The starting design is an antibody Fv, with chains VH and VL, set against a DUF5007 domain-containing protein from Porphyromonadaceae. Every structure and outcome here is a computer prediction, with no laboratory measurement behind it.

Target sequence: MKQFIIIIGICVVGLYGCHDMKIGYLKTDKAEYSPASMEVRRELNPYREPDRTILKTGADWASAEIGGVLGTNPIMYSLEGVRATDGGDAELFKEQVRVIGGGRVYFPSKDIKAPNGTYVLTIRVSNDSYTAVLKDVFTVVIKEK

Starting design: VH: EVQLVESGGGLVQPGGSLRLSCAASEFTISSYAMSWVRQAPGKGLEWVSVIYAGDYTYYADSVKGRFTISRDSSKNTLYLQMNSLRAEDTAVYYCARLNDDFIMEYWGQGTLVTVSS VL: DIQMTQPPSPLFASVGDRVTITCRASQSISSYLAWYQQKPGKAPKLLIYKASTLQSGVPSRFSGSGSETEFTLTISSLQPDDFATYYCQQYRYMPLTFGQGTKVEIK

In silico complex, binder last:
């Protein structure tokens, strides 16, 4: 890796054609969420986490950060696609879901427009030189309670 | 001391509307869950509605669609808008502040609503 | 909905008596049960929460016990100030529900 950086530096100084050379790395073969799913519930239980915190603060439903992603920073995470089953509507879901930070999936806790159903997310992971697509890597289940 | 003072009760015809107010002092109303509980004359307590600090609201089935709980942080006041009133809505209405475990810790003294022809 | 059942009132007692008031839930509510005292013309007052935790400022003659579906409020030595109606209330599930009340009366 340091040799890769040195090679890039030499190319920039000596040969301007080195600007097309890919720098760094991105490894996603071990990428996973733990847990790999979350529930989004319309009716909250005051004595169950994270419902209690949501009731107190108005916070969104949130996943853990994705694990097993190694690479040259900055690493960007975005939604590549959604597959909906069990009565879901992928387009309405995509209007409300957010993927930010370390791949955290956020969904509103109020005014849920997406119907109840199962939503399977494909996440795009990228840095300056590389892109990976993690098909069907996280599931959101929207339900009444 | 925490104080809750209800107002806005009175006599109203069936099908009418009333708005109850609950003025809070010594705490910020938007920081706590707040509830309405009613008690018909000579009867027991019946939970009506709750609003959580995150602005989530829940209603008893008997009032769902007719009653709306809300608050105004600038006036430090909780409201209960009651529409399509019926004789069975006749009760003393209490407001209550919930503690950290969502238990009704502080209560107002109540305001009487009478729904009669 | 969770139904809360208190045995029919009134419950007659004398000053100095040990008074036991029961409350039964239609489903398990773990220990998410509160007890309230109400005197005529007054708002309810919280006595006990989490089935057995005494609210600040409540006399130690009051105690609570039970879990799951069976709960008891006990007054170890009834005082004149304790003649009132007592309500149990579950707060584990929506909708919040109260028992119908148990009135403690003289004699």
């Amino acid at each position: 890796m340091k040799q890769f950086i040195i090679i890039i530096g030499i190319c920039v100084v000596g040969l301007y054609g080195c600007h097309d050379m890919k720098i760094g790395y991105l490894k996603t073969d071990k990428a996973e969420y733990s847990p790999a799913s979350m529930e989004v519930r319309r009716e909250l239980n005051p004595y169950r986490e994270p419902d209690r915190t949501i009731l107190k603060t108005g916070a969104d439903w949130a996943s853990a950060e994705i694990g097993g992603v190694l690479g040259t920073n900055p690493i960007m995470y975005s939604l590549e696609g959604v597959r909906a089953t069990d009565g879901g509507d992928a387009e309405l879901f995509k209007e409300q879901v957010r993927v930010i930070g370390g791949g955290r999936v956020y969904f509103p806790s109020k005014d849920i427009k997406a119907p109840n159903g199962t939503y399977v997310l494909t996440i795009r992971v990228s840095n300056d030189s590389y892109t990976a697509v993690l098909k069907d890597v996280f599931t959101v289940v929207i339900k009444e309670k | 001391e925490v104080q809750l003072v209800e107002s806005g009760g009175g006599l109203v015809q069936p099908g009418g509307s009333l708005r109850l107010s609950c003025a809070a002092s010594e705490f910020t109303i938007s920081s706590y869950a707040m509830s309405w509980v009613r008690q018909a004359p000579g009867k027991g307590l019946e939970w009506v509605s709750v609003i959580y600090a995150g602005d989530y609201t829940y209603y008893a089935d008997s009032v769902k669609g007719r009653f709306t709980i809300s608050r105004d942080s600038s006036k430090n006041t909780l409201y209960l808008q009651m529409n399509s009133l019926r004789a069975e809505d006749t009760a003393v209405y209490y407001c209550a502040r919930l503690n950290d475990d969502f238990i009704m810790e502080y209560w107002g003294q109540g305001t009487l609503v009478t729904v009669s022809s | 909905d969770i139904q809360m059942t208190q045995p029919p009132s009134p419950l007659f007692a004398s000053v100095g008596d040990r008074v036991t008031i029961t409350c039964r839930a239609s489903q398990s509510i773990s220990s998410y049960l509160a007890w309230y005292q109400q005197k005529p013309g007054k708002a309810p007052k919280l006595l006990i929460y989490k089935a057995s935790t005494l609210q600040s400022g409540v006399p130690s003659r009051f105690s609570g016990s039970g879990s799951e579906t069976e709960f008891t409020l006990t007054i170890s030595s009834l005082q004149p100030d304790d003649f009132a109606t007592y309500y149990c209330q579950q707060y584990r599930y929506m909708p919040l529900t109260f028992g119908q009340g148990t009135k403690v009366e003289i004699k």

Numbering is sequential along each chain, and binder residues carry a VH or VL label. CDR-H2 lies against a helical stretch of the target around Leu55 and reaches nearby loops at Glu43, Leu44, Ser109 and Lys110. In CDR-H3, VH Asp101 forms a salt bridge with target Arg52, while VH Phe102 rests on Pro46, Tyr47, Leu55 and Lys56. VL Tyr32 and VL Tyr91 also lean on target Tyr47. Each variant is compared with the baseline, the best design up to that point.

What happens with VH Y56H/VL Y32L? VH Tyr56 lies against target Leu44, Ile54, Leu55, Ser109 and Lys110 and hydrogen-bonds to Ser109, while VL Tyr32 touches Tyr47. Predicted binding is greatly improved, and this variant becomes the baseline. The histidine keeps those contacts except Ile54, and the leucine still meets Tyr47. A backbone hydrogen bond to Leu55 passes from VH Gly54 to VH Ala53. A smaller polar ring may fit better, though this pair cannot separate the swaps.

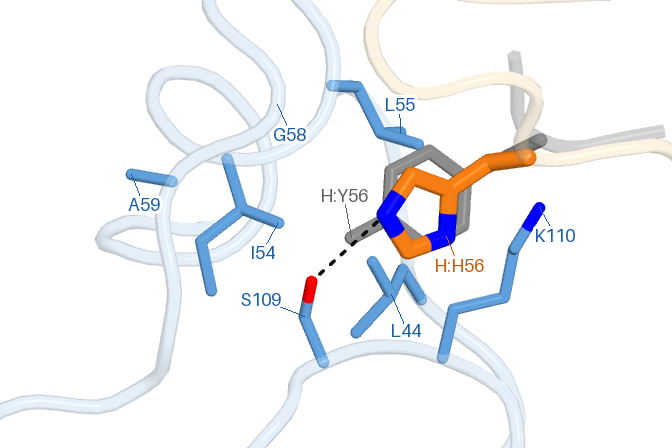
VH Y56H near target Leu44, Ile54, Leu55, Ser109 and Lys110, with the old side chain gray, the new one orange and the target blue. Dashes in these pictures mark polar contacts in a single prediction; the text follows the consensus of the predictions, so the two can differ.

How does VH Y58N/D100Y fare? VH Tyr58 hydrogen-bonds to the backbone of target Leu44, and the backbone of VH Asp100 bonds to Arg52 and Lys56. The variant ranks worse. The new tyrosine keeps the backbone bonds, but the asparagine only grazes Glu43. Shorter reach at VH 58 or the loss of an acid near basic residues could be responsible.

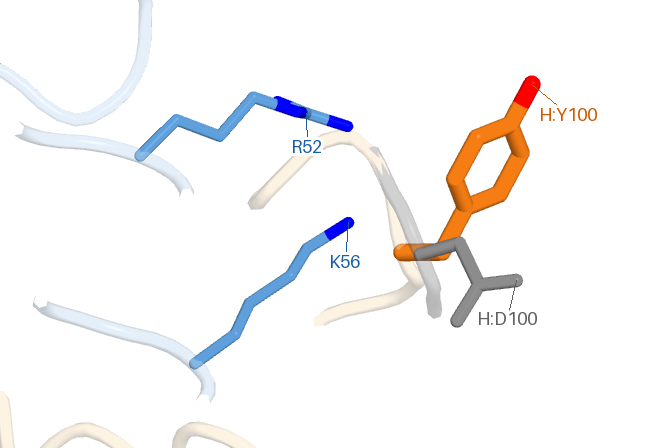
VH D100Y beside target Arg52 and Lys56.

What does VH A53G do? VH Ala53 touches target Lys56 and Thr57, and its backbone bonds to that of Leu55. The swap is expected to hurt. Glycine retains the bond but loses the packing, so the methyl group probably fills useful space against the helix.

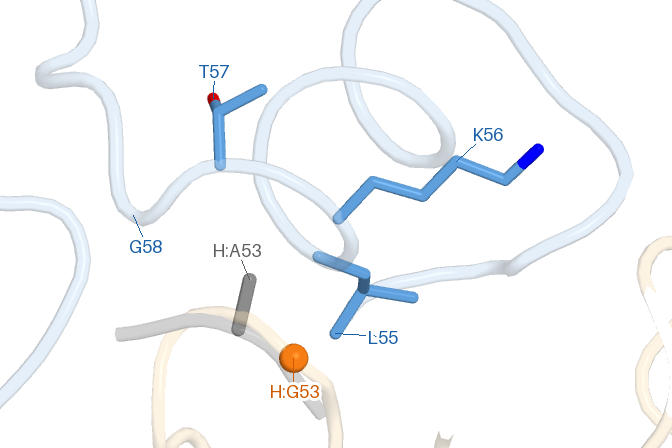
VH A53G with target Leu55, Lys56, Thr57 and Gly58.

And VH F102M? In this baseline, VH Phe102 sits against target Pro46, Leu55 and Lys56. Predicted affinity rises, and the swap is kept. Methionine lies on Pro46 and Tyr47 instead, while VH Gly54 regains its backbone bonds to Leu55 and Lys110. A flexible hydrophobic chain may follow this loop more easily than a rigid ring.

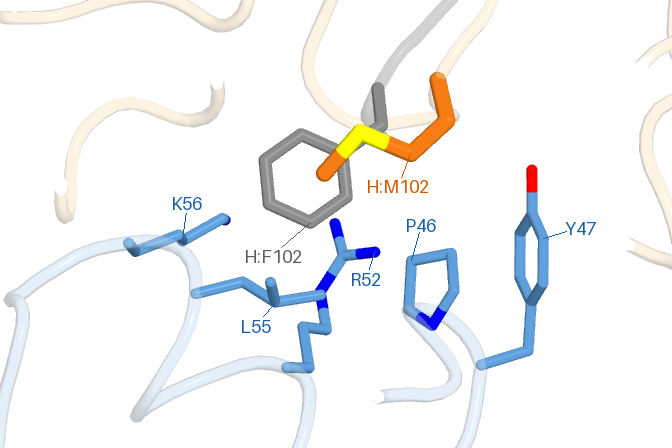
VH F102M among target Pro46, Tyr47, Arg52, Leu55 and Lys56.

What comes of VH H56Y, which restores the starting residue? VH His56 contacts target Leu44, Ile54, Leu55 and Lys110 and hydrogen-bonds to Ser109. Predicted binding is sharply reduced. Tyrosine makes the same contacts and adds Gly58, but VH Tyr58 loses a hydrogen bond to the Arg42 backbone. The larger ring may displace its neighbors, and this lone swap suggests that histidine contributed to the earlier gain.

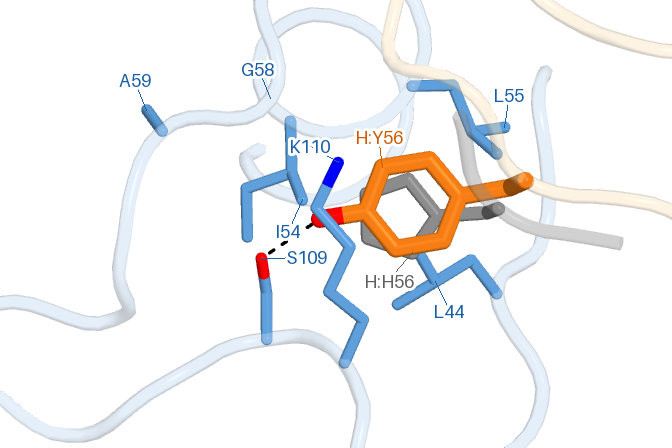
VH H56Y near target Leu44, Ile54, Leu55, Gly58, Ser109 and Lys110.

Where does VH Y52M lead? VH Tyr52 rests on target Leu55. The variant is predicted to bind much worse, and it cannot be placed reliably on the target. Methionine is hydrophobic too, so the broad, rigid face of the ring may be what matters.

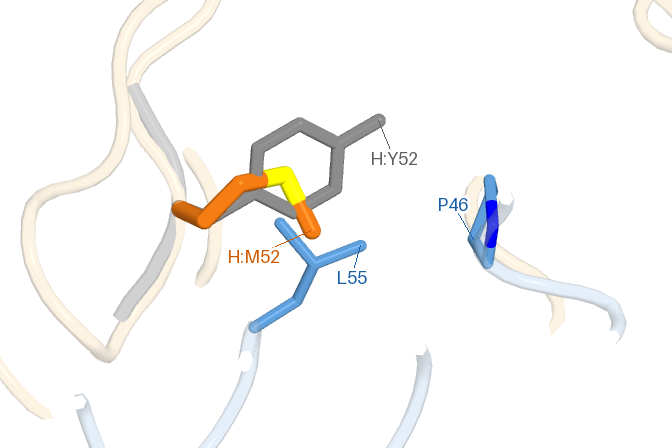
VH Y52M laid onto the baseline's pose, beside target Pro46 and Leu55.

What about VH D55G/VL L32F? VH Asp55 lies against target Lys110, and VL Leu32 against Tyr47. Predicted binding is improved, making this the new baseline. Glycine hardly reaches Lys110, phenylalanine stays on Tyr47, and VL Tyr91 stops packing there. Ring-to-ring contact or an easier turn in CDR-H2 might help, but neither swap is tested alone.

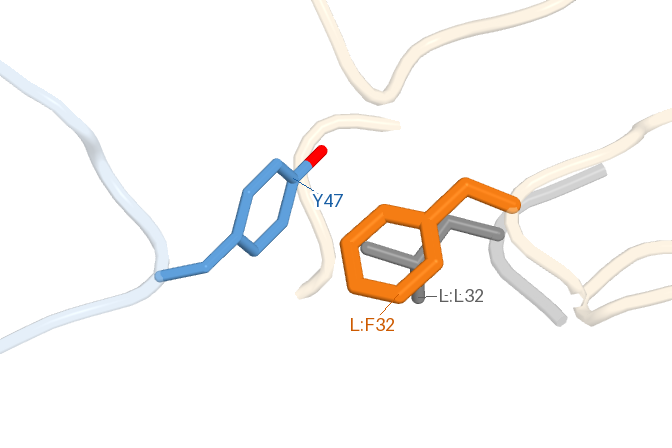
VL L32F next to target Tyr47.

How does VH Y52P compare? Again the residue replaced is the tyrosine on target Leu55. Predicted affinity falls steeply, and no dependable binding pose emerges. Proline removes the aromatic face and restricts the backbone, either of which could unsettle CDR-H2.

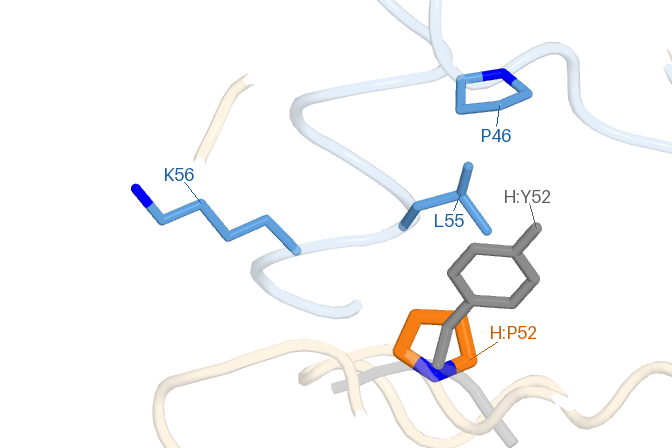
VH Y52P with target Pro46, Leu55 and Lys56.

What is the effect of VH A53G/G54N? VH Ala53 touches target Lys56, and the backbone of VH Gly54 bonds to Leu55 and Lys110. The variant ranks far worse, with its position on the target uncertain. A53G alone cost less on an earlier baseline, which hints that asparagine adds to the loss, perhaps by crowding a close backbone approach.

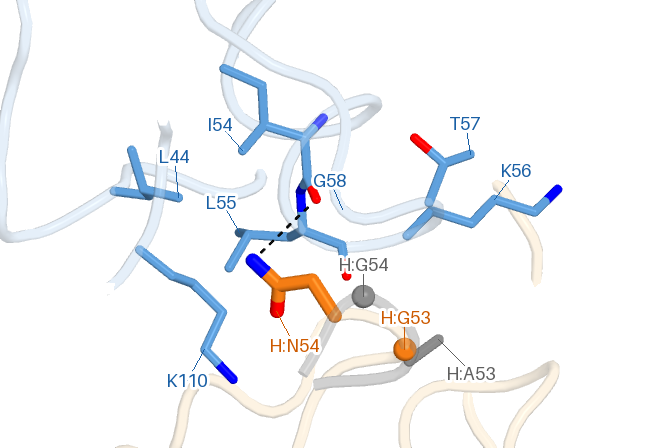
VH A53G/G54N near target Ile54, Leu55, Lys56, Thr57 and Lys110.

What follows from VH Y52L/VL F32L? These rings lie on target Leu55 and Tyr47, respectively. The pair is expected to hurt badly, and the modelled complex is unreliable. Earlier baselines accommodated leucine at VL 32, so losing VH Tyr52 is the likelier cause.

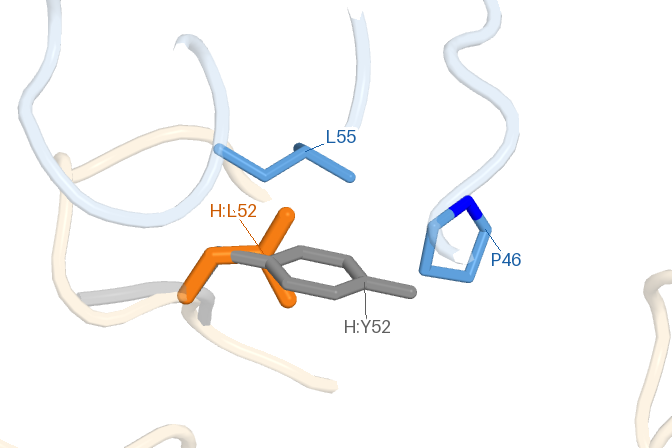
VH Y52L laid onto the baseline's pose, near target Pro46 and Leu55.

How do things go with VH G54V/VL F32W? VH Gly54 makes backbone bonds to target Leu55 and Lys110, and VL Phe32 meets Tyr47. Predicted binding is greatly reduced, leaving no trustworthy pose to inspect. Branched valine may not fit the glycine's place, although the bulkier tryptophan could also contribute.

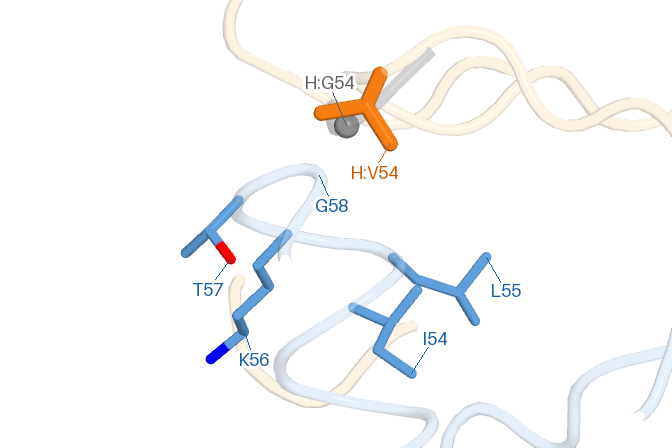
VH G54V beside target Ile54, Leu55, Lys56, Thr57 and Gly58.

What does VH A53L bring? The methyl of VH Ala53 sits against target Lys56. This variant is predicted to bind worse. Leucine still touches Lys56, and VL Tyr91 and VL Met94 gain packing on Tyr47 and Glu43, so the contacts do not explain the loss. With glycine also disfavored, alanine seems to be the best size of those tried.

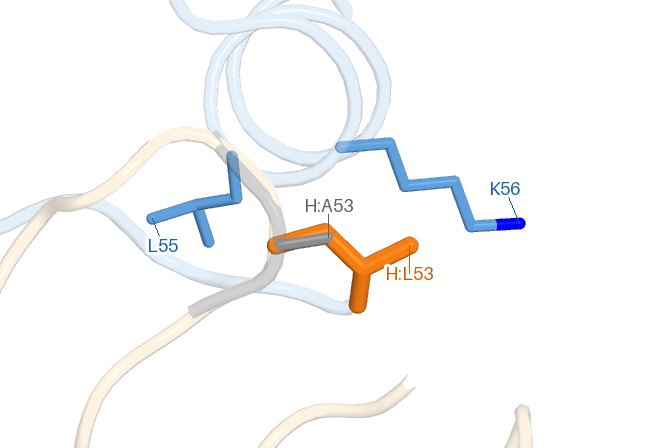
VH A53L against target Leu55 and Lys56.

Where does VH Y58F/VL R92I stand? VH Tyr58 rests on target Glu43 and hydrogen-bonds to the backbone at Arg42 and Leu44, while VL Arg92 just brushes Tyr47. Predicted affinity falls. Phenylalanine stays on Glu43 but cannot make those bonds, and isoleucine only skims Asn45. VH Met102 also loses Tyr47, as does the backbone bond from VL Tyr91. The missing hydroxyl is a plausible cause, though it is not isolated.

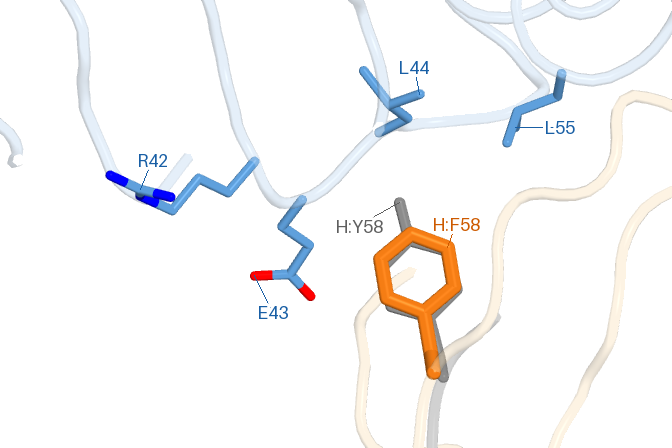
VH Y58F with target Arg42, Glu43, Leu44 and Leu55.

And VH Y52D/VL R92V? VH Tyr52 covers target Leu55, whereas VL Arg92 has only a glancing contact with Tyr47. The variant ranks far worse and has no convincing placement. A short, charged aspartate is a poor partner for leucine, and the other swaps at VH 52 also point to the lost tyrosine.

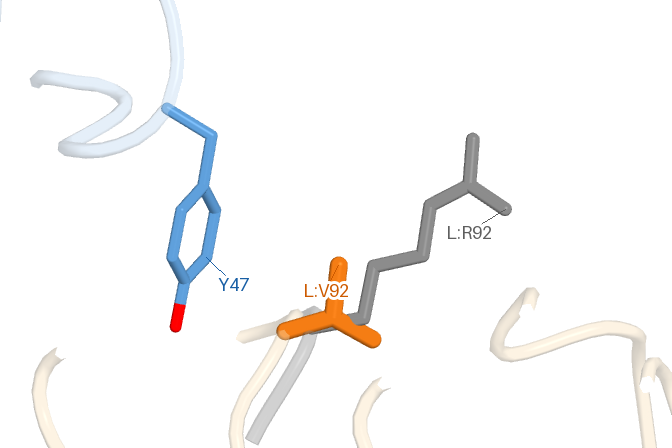
VL R92V laid onto the baseline's pose, next to target Tyr47.

What results from VH Y58G/VL Y91G? VH Tyr58 engages the target loop from Arg42 to Leu44, and the backbone of VL Tyr91 bonds to Tyr47. Predicted binding is heavily reduced. The VL backbone bond survives, but glycine at VH 58 has no lasting contact with the target. Losing both ring and hydroxyl there probably matters, and the missing VL ring may add to the cost.

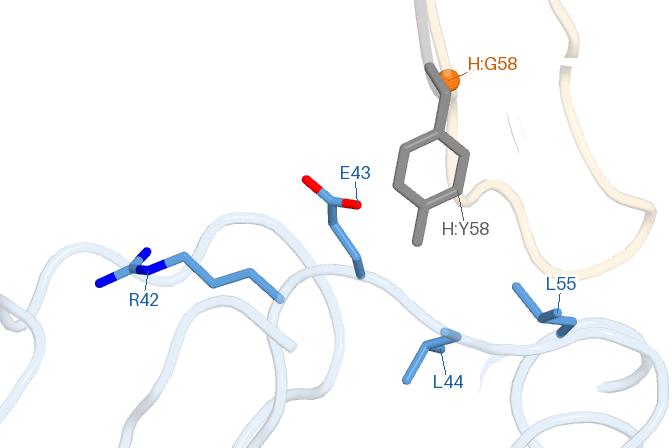
VH Y58G near target Arg42, Glu43, Leu44 and Leu55.

How does VH A53L/G54Y turn out? VH Ala53 meets target Lys56, beside the VH Gly54 backbone that bonds to Leu55 and Lys110. The variant is predicted to bind far worse. Tyrosine spreads over Lys56, Thr57 and Gly58 and keeps the Lys110 bond, but the Leu55 bond is gone and the leucine scarcely reaches the helix. A53L alone costs less, so the bulk at VH 54 probably pushes the loop out of place.

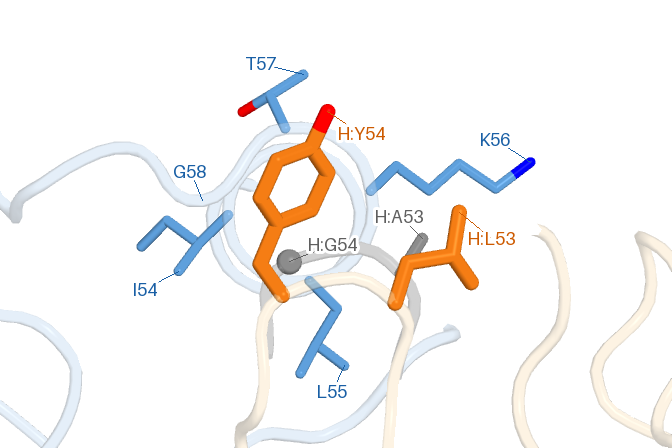
VH A53L/G54Y beside target Ile54, Leu55, Lys56, Thr57 and Gly58.

The best design overall carries VH D55G/Y56H/F102M and VL Y32F. It ranks far better than the start, and its interface is predicted with confidence.

Final design: VH: EVQLVESGGGLVQPGGSLRLSCAASEFTISSYAMSWVRQAPGKGLEWVSVIYAGGHTYYADSVKGRFTISRDSSKNTLYLQMNSLRAEDTAVYYCARLNDDMIMEYWGQGTLVTVSS VL: DIQMTQPPSPLFASVGDRVTITCRASQSISSFLAWYQQKPGKAPKLLIYKASTLQSGVPSRFSGSGSETEFTLTISSLQPDDFATYYCQQYRYMPLTFGQGTKVEIK

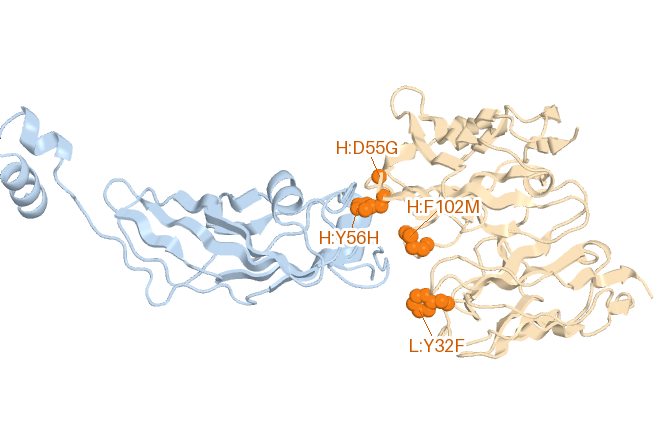
The whole final complex, with the target pale blue, the binder pale orange and side chains that differ from the start as orange spheres.

For this target, the predictions favor a closely fitted CDR-H2. That means tyrosine at VH 52 on target Leu55, a small alanine at VH 53 against Lys56, and glycine at VH 54, whose backbone bonds to Leu55 and Lys110. At VH 56, histidine is preferred to tyrosine for the space by Leu44 and Ser109. At VH 58, tyrosine offers a hydroxyl that reaches the backbone of Arg42 and Leu44. Around target Pro46 and Tyr47, the predictions favor flexible methionine at VH 102. Phenylalanine at VL 32 and glycine at VH 55 are supported only as a pair.

The changes predicted to be worth avoiding are replacing VH Tyr52, shrinking or enlarging VH Ala53, adding a side chain at VH 54 and, on evidence from paired swaps only, removing the hydroxyl or ring of VH Tyr58. Fit appears to count for more than bulk, since larger residues can add contacts while predicted binding is reduced.